# Side-chain changes in a nanobody against a Rhodococcus lasso peptide biosynthesis B2 protein

Target, lasso peptide biosynthesis B2 protein: MTTALGLERSEIAVGFPRMVTVRVAVAVARFLAACKPVQIERTLGILARGAKPASAQHATRIRKEVVAVSSRCAGQYCLQRAIAVVLLSRIEGVWPDWCAGARIDPFMAHSWIEVDGAPVGEVFTNGFYAKMITVTARKEQG

Starting binder, a nanobody (VHH): DVQLVESGGGLVQPGGSLRLSCAASESISSFWFVAWYRQGPGEQRELVAVILFRGTTRYADSVKGRFTISRDNAKNMVYLLMSNLRPEDTAVYYCNRGGGGPWGQGTQVTVSS

Structure prediction before any mutation:
Amino acid sequence: MTTALGLERSEIAVGFPRMVTVRVAVAVARFLAACKPVQIERTLGILARGAKPASAQHATRIRKEVVAVSSRCAGQYCLQRAIAVVLLSRIEGVWPDWCAGARIDPFMAHSWIEVDGAPVGEVFTNGFYAKMITVTARKEQG
Amino acid sequence: DVQLVESGGGLVQPGGSLRLSCAASESISSFWFVAWYRQGPGEQRELVAVILFRGTTRYADSVKGRFTISRDNAKNMVYLLMSNLRPEDTAVYYCNRGGGGPWGQGTQVTVSS
């Protein structure tokens, strides 16, 4: 589906039991995306605790599932999409970095996920956005 | 419906300082970020500084080391402390939140000997 809205397409097949799980995560992400930024950051920070770093392959699969299930997440709702991806990742015990950032010229803001410092499923490369928020599963060494 | 109102501009000599204020009509913790912009005569509006809801800041190269953006959540205020001002800093300064919403009237800063 190619429209003026620039919808991403995904050809991944999502079976019925998995589709329910993905749709629930997308719905929860919609409500979280409407919360205040501090509430989102705090909630995701709590959820990231105890998770292991995600692999790029796993994060890519999860993102494709979210885009396949939700037309909102295939389009302009980058915040909901990124949140849905990390929620699903956490259910599977892993966490990619959840990011938000901006570029100065022209001023643009975006939310996405990263593995090993590389954006997953995005058309931009490292450095396009100045990263201003990262929620990572990295543990403090004691 | 969200209003951001700029104030604190004025005439200052080169090397001088000013503190601009941005008053918000609702809690600034509700914004992902607040940014200061400026527009000189015949120029395009450019980003000057940005502060995230958790306090992380970024600056345009032209003002780095001279300007400081800060906030006071209790007063719903965002500030731009401008030090060591130069004639090229002359502009109308605006604050705006993420998403590029409606611009206020701005506050004029004029740096002249």

The site spans helical target residues (P37, V38, I40, E41, L79), strand residues (A109, M132, I133) and loop residues (K36, I104, F107). The binder meets it mainly through W32 and F33 in CDR1, L47 in the framework, and L52, F53 and R54 in CDR2. Numbering is sequential along each chain and follows no antibody scheme.

All structures and binding effects here are model predictions, not experimental findings. Each candidate is built on the current lead, initially the starting binder, and compared with it.

## S29→M

Binder S29, in CDR1, grazes target K36 and P37. According to the prediction, methionine makes the binder no better or worse at holding the target, and the lead stands. M29 also brushes target V38, probably too lightly to matter.

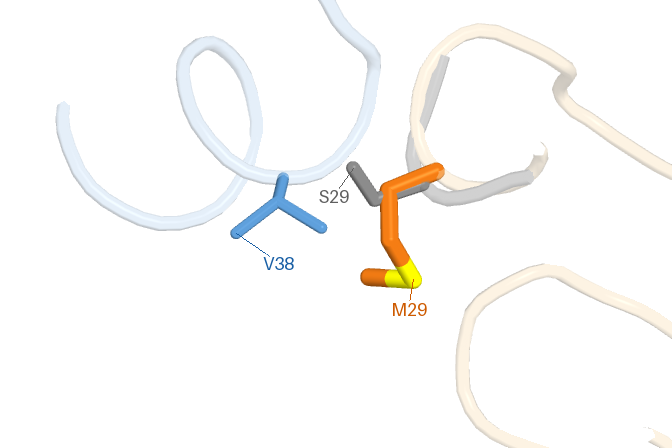
S29→M beside target V38, with the old side chain gray, the new one orange and the target blue. In every panel, a dashed line is a polar contact in that particular model; the discussion ignores those that don't recur across predictions.

## F53→H and T56→I

In CDR2, binder F53 packs against target P37, V38, E41 and I133, while T56 has no steady contact. The modeled pair appears to impair binding and is dropped. No reliable pose emerges. Histidine may be too polar for this largely nonpolar patch, though T56→I could contribute.

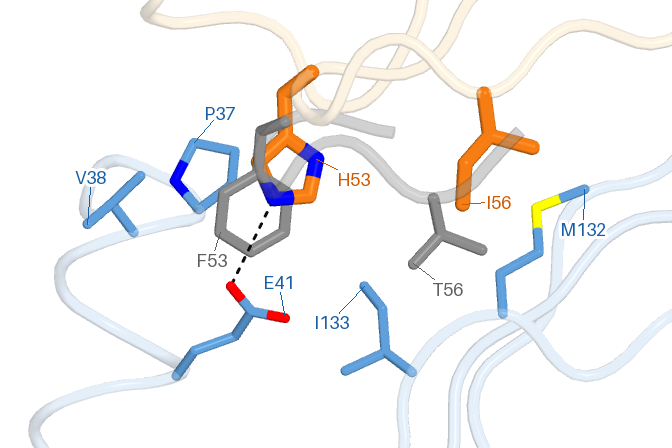
F53→H and T56→I with target P37, V38, E41, M132 and I133.

## F53→S

This change alone removes the binder ring lying on target P37, V38, E41 and I133. Predicted binding falls far below that of the current lead, which stays. The model cannot place the binder with confidence, suggesting that position 53 needs nonpolar bulk.

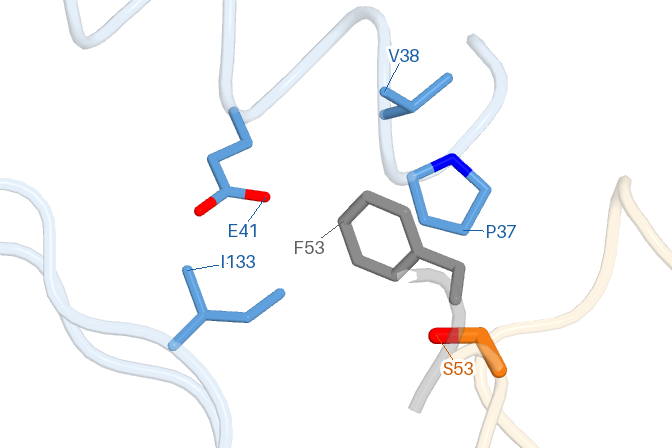
F53→S with target P37, V38, E41 and I133.

## F53→L and T56→A

The same binder ring becomes leucine, and T56, which has no stable partner, becomes alanine. The pair is predicted to be neutral and is not kept. L53 retains target P37 and I133, A56 stays clear, and binder W32 trades target I40 for A100. An aliphatic side chain apparently covers enough of the patch.

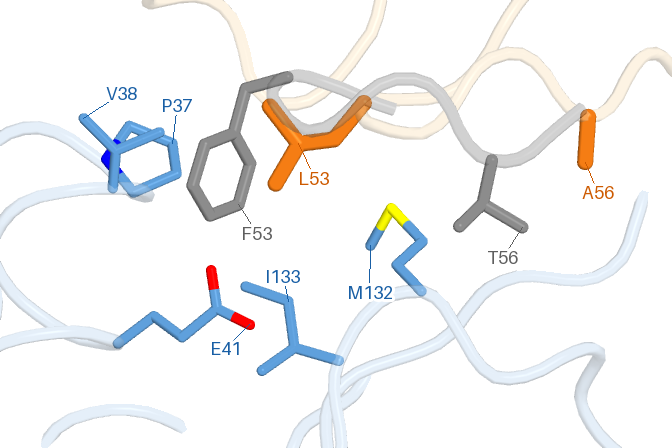
F53→L and T56→A with target P37, V38, E41, M132 and I133.

## W32→F and F53→L

Binder W32 rests on target P37, I40, L79 and I133, sharing P37 and I133 with F53. The prediction has this candidate holding the target far less well, and it is discarded. It has no dependable pose. Since L53 is tolerated alongside A56, suspicion falls on W32→F, or on shrinking both side chains together.

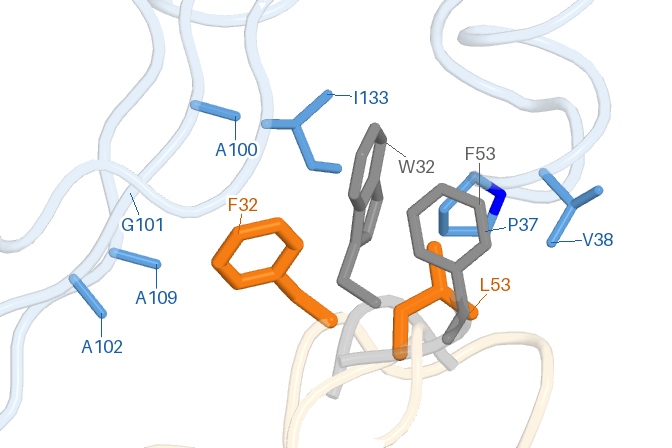
W32→F and F53→L with target residues including P37, V38, A100 and I133.

## S29→G and F33→S

In CDR1, binder S29 skims target K36 and P37, and F33 packs against F107 and A109. In the model, the pair appears to weaken binding, so the lead is unchanged. The pose is uncertain. Lost nonpolar cover at position 33 is a plausible cause, but glycine may also loosen the loop.

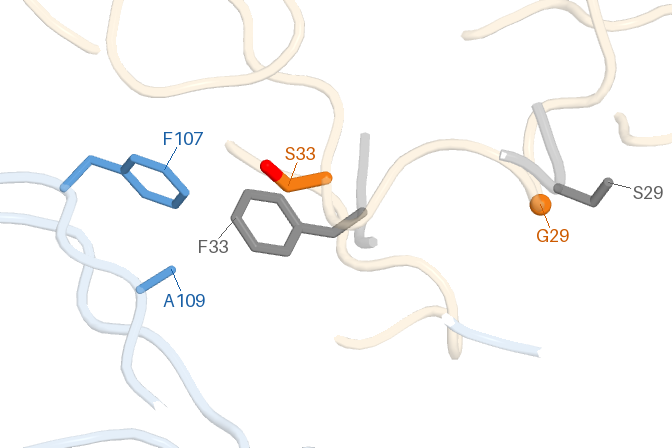
S29→G and F33→S with target F107 and A109.

## F33→I

Isoleucine replaces the binder ring that contacts target F107 and A109. The prediction places this candidate level with the current lead, which is retained. I33 keeps only F107, but binder Y37 now packs there too, and binder S29 hydrogen-bonds to target K36. These gains may offset the loss.

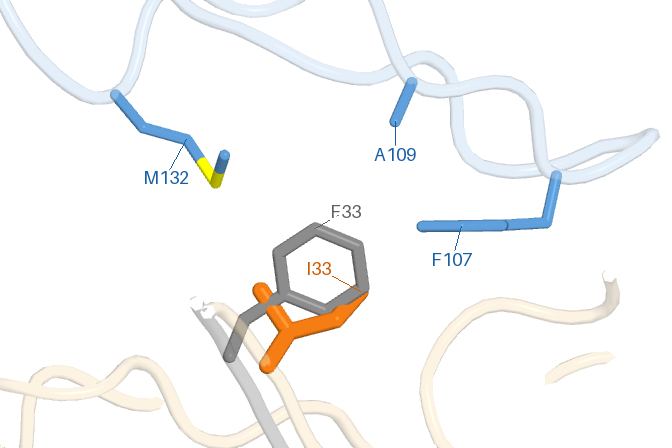
F33→I with target F107, A109 and M132.

## F31→Y

Binder F31, in CDR1, makes glancing contact with target P37. Tyrosine counts as neutral for predicted binding and is not adopted. The contact stays marginal, and the added hydroxyl seems to find no partner.

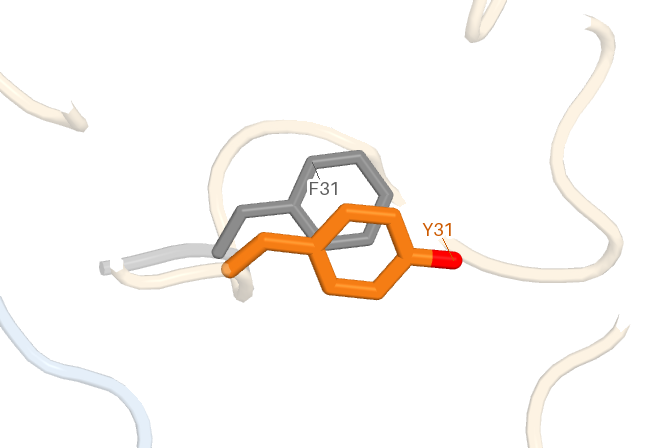
F31→Y, with no target residue close enough to be drawn.

## S30→F and W32→M

Binder S30 lightly touches target K36 and P37, while W32 contacts P37, I40, L79 and I133. The predicted hold on the target is about the same, so neither change is kept. M32 retains P37 and I133. Binder F30 and S29 pack against target K36, and binder Y37 against F107. These contacts may compensate, or flexible methionine may fit where a smaller ring does not.

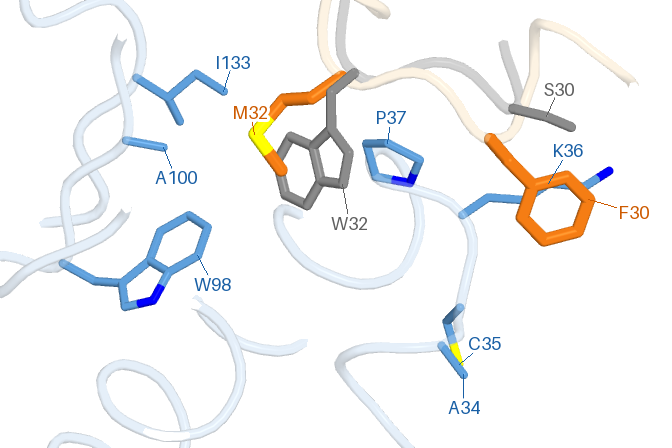
S30→F and W32→M with target residues including K36, P37, W98 and I133.

## R54→N and T57→A

In CDR2, binder R54 packs against target E41 and forms a salt bridge with it, while T57 has no lasting contact. The modeled pair appears to enhance binding and becomes the current lead. N54 only grazes target E41, M132 and I133, and A57 brushes M132, but binder T56 and R58 now pack against M132. CDR2 may settle closer to that strand, outweighing the lost salt bridge. Neither change can be credited alone.

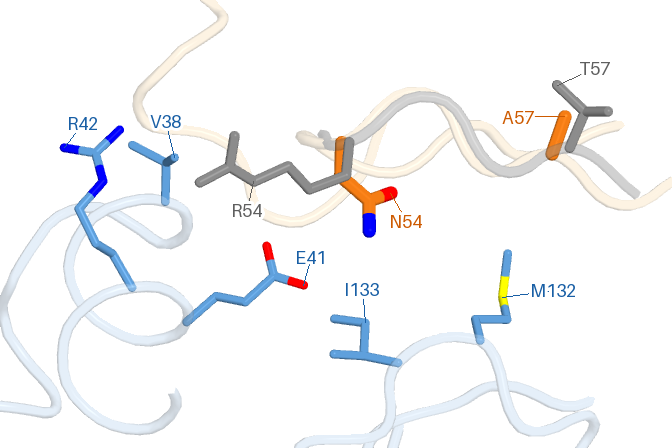
R54→N and T57→A with target V38, E41, R42, M132 and I133.

## G98→P

Binder G98, in CDR3, makes only faint contact with target F107. Proline puts predicted binding far above that of the current lead and is carried forward. P98 packs against F107, binder F33 adds target A102 and M132, and binder V50 reaches I104, although W32 loses I40. Proline probably both stiffens the glycine-rich loop and offers a nonpolar face to the aromatic ring.

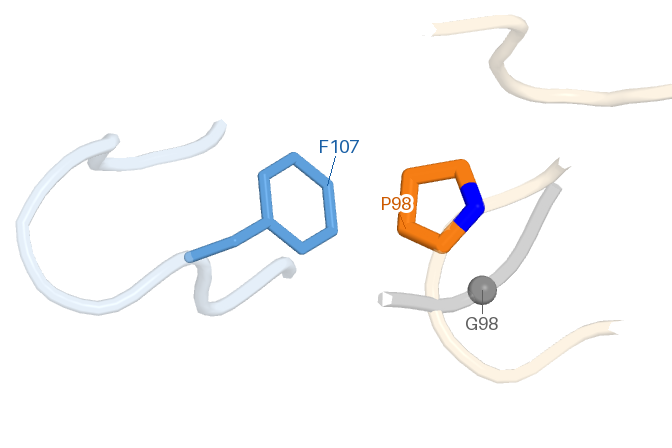
G98→P with target F107.

## A57→V and R58→P

Binder A57 brushes target M132. Its CDR2 neighbor R58 packs against target I104, A130 and M132 and hydrogen-bonds to the K131 backbone. The pair is a large predicted loss and is set aside. V57 has no steady contact, and P58 keeps only I104. Binder W32 gains target I133, but F33 loses A109, and T56 loses its packing and backbone hydrogen bond with M132. Proline may distort this stretch of backbone, although valine's part is unresolved.

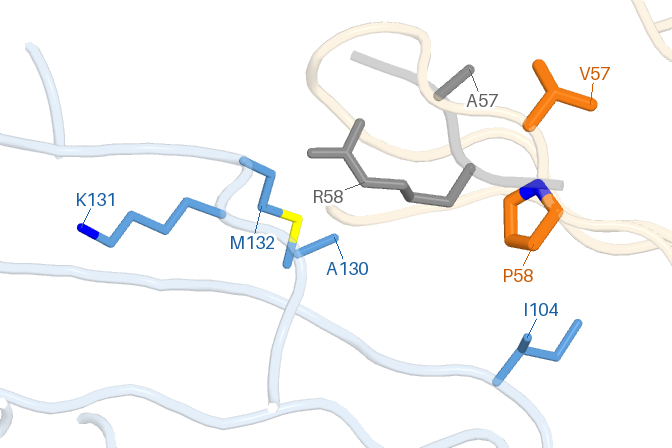
A57→V and R58→P with target I104, A130, K131 and M132.

## W32→Y

In the current lead, binder W32 packs against target P37, L79 and W98. According to the prediction, tyrosine makes the binder much worse at holding the target, so tryptophan stays. Y32 keeps only P37. A rigid single ring with a polar tip seems a poor fit for this nonpolar recess, consistent with the earlier F32 candidate.

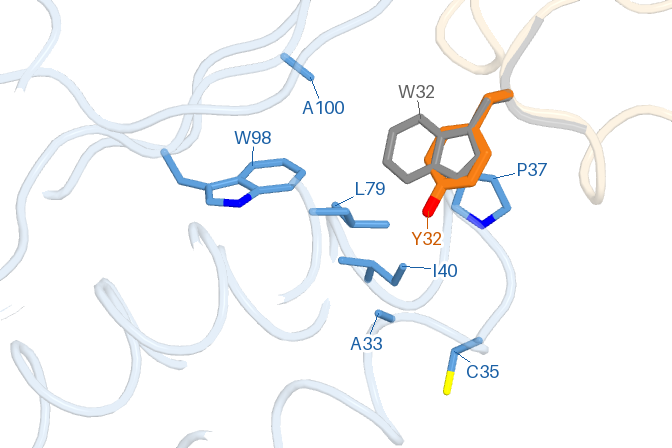
W32→Y with target residues including P37, I40, L79 and W98.

## F53→Y and P98→L

Binder F53 covers target P37, V38, E41 and I133, and binder P98 rests on F107. As modeled, the pair impairs binding and is not retained. Y53 keeps its packing and hydrogen-bonds to target E41, and L98 adds A109, while binder T56 loses its hydrogen bond to the M132 backbone. The contacts do not readily explain the result, but losing proline's rigidity may contribute.

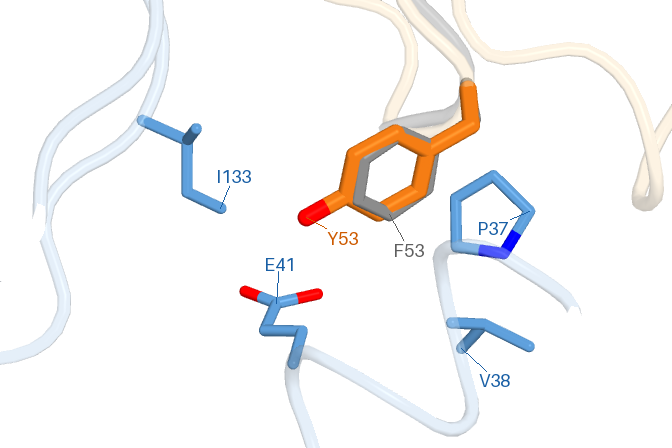
F53→Y with target P37, V38, E41 and I133.

## F33→L

Binder F33 now spans target A102, F107, A109 and M132. Leucine ranks far below the current lead in predicted binding and is dropped. L33 only skims A102 and M132. Binder V50 loses target I104 and T56 loses its hold on M132, while W32 gains I40 and I133 and Y37 gains F107. Isoleucine is tolerated in the starting binder, so the ring may matter more once its contacts have broadened.

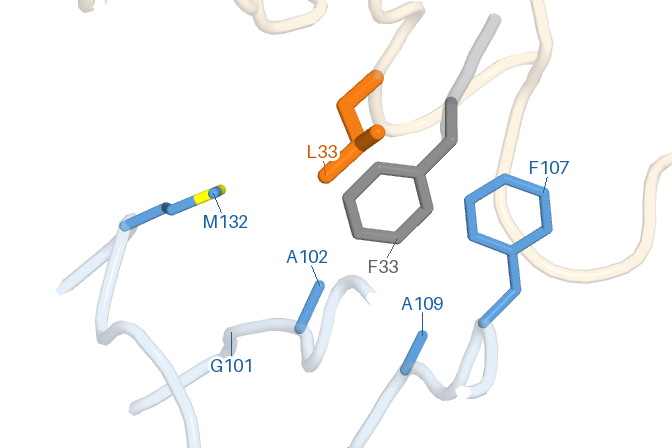
F33→L with target G101, A102, F107, A109 and M132.

## F33→R and T56→F

Binder F33 lies on target A102, F107, A109 and M132, while T56 packs against M132 and hydrogen-bonds to its backbone. This candidate is a heavy loser for predicted binding, and the lead stands. No trustworthy pose results. A charge on a nonpolar surface and a bulky ring replacing a small hydrogen-bonding residue could each be responsible.

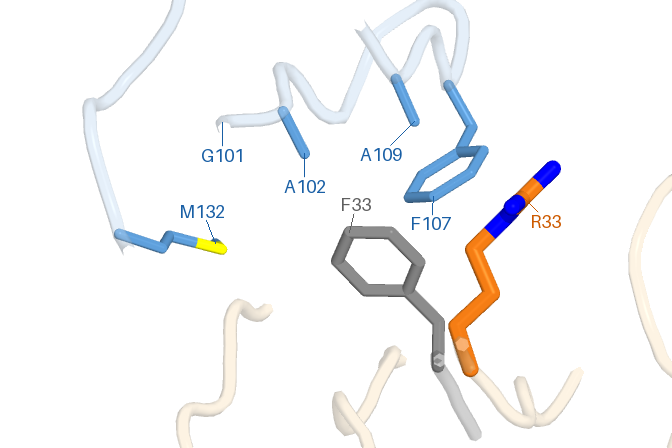
F33→R with target G101, A102, F107, A109 and M132.

## R58→I

Binder R58 contacts target I104, A130 and M132 and hydrogen-bonds to the K131 backbone. Isoleucine is predicted to make the binder better at holding the target and enters the lead. I58 gives up A130 and the hydrogen bond but packs against A102, R103, I104 and M132, and binder W32 regains target I40. A branched nonpolar side chain probably suits this surface and, unlike proline, readily keeps an extended backbone.

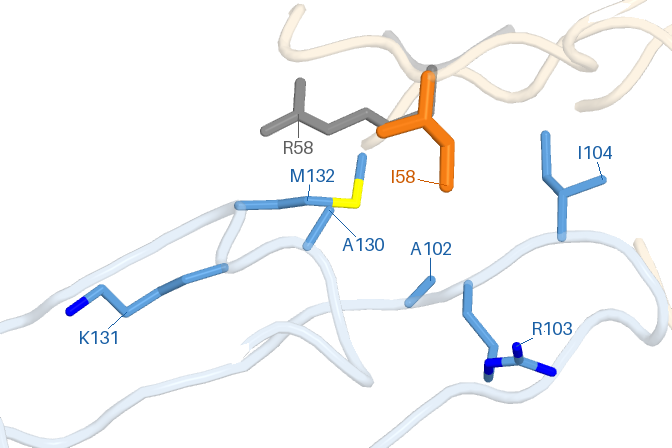
R58→I with target A102, R103, I104, A130, K131 and M132.

## The resulting design

The best design has the sequence: DVQLVESGGGLVQPGGSLRLSCAASESISSFWFVAWYRQGPGEQRELVAVILFNGTAIYADSVKGRFTISRDNAKNMVYLLMSNLRPEDTAVYYCNRPGGGPWGQGTQVTVSS

It carries R54→N, T57→A, R58→I and G98→P. Its predicted binding is far better than that of the starting binder, and its interface is modeled with confidence.

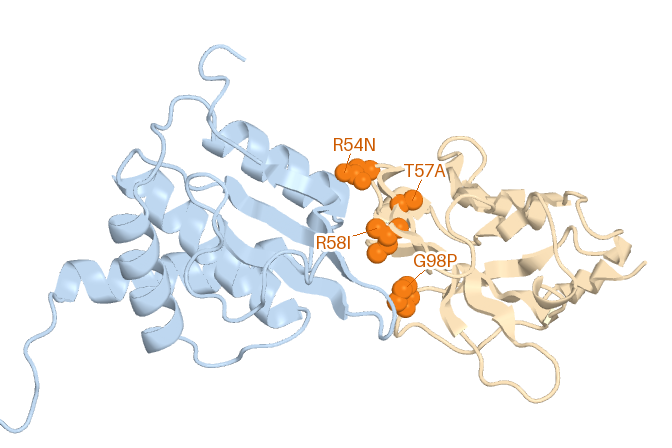
The final complex, with the target pale blue, the binder pale orange and the changed side chains as orange spheres.

## What the target wants from a binder

The predictions favor broad nonpolar packing. On the helical side, binder W32 covers target P37, I40, L79 and W98, and F53 covers P37, V38, E41 and I133. Tryptophan is the best-supported choice at 32, and position 53 needs a large hydrophobic residue.

Across the strands and the F107 loop, the predictions favor phenylalanine at binder position 33, isoleucine at 58 and proline at 98. Binder L47 and V50 add cover over target I104 and F107, and L52 over M132 and I133. Compact polar residues suit 54 and 56, where N54 and T56 both hydrogen-bond to the target M132 backbone in the final model. The salt bridge to target E41 appears dispensable, and the changes tried at binder positions 29 to 31 bring no predicted gain.

The predictions argue against tyrosine at binder position 32, serine at 53, and leucine at 33 in the improved interface. With less certainty, because they are tested only in pairs, they also disfavor phenylalanine at 32, polar or charged residues at 33, histidine at 53, bulky residues at 56, proline at 58 and leucine at 98.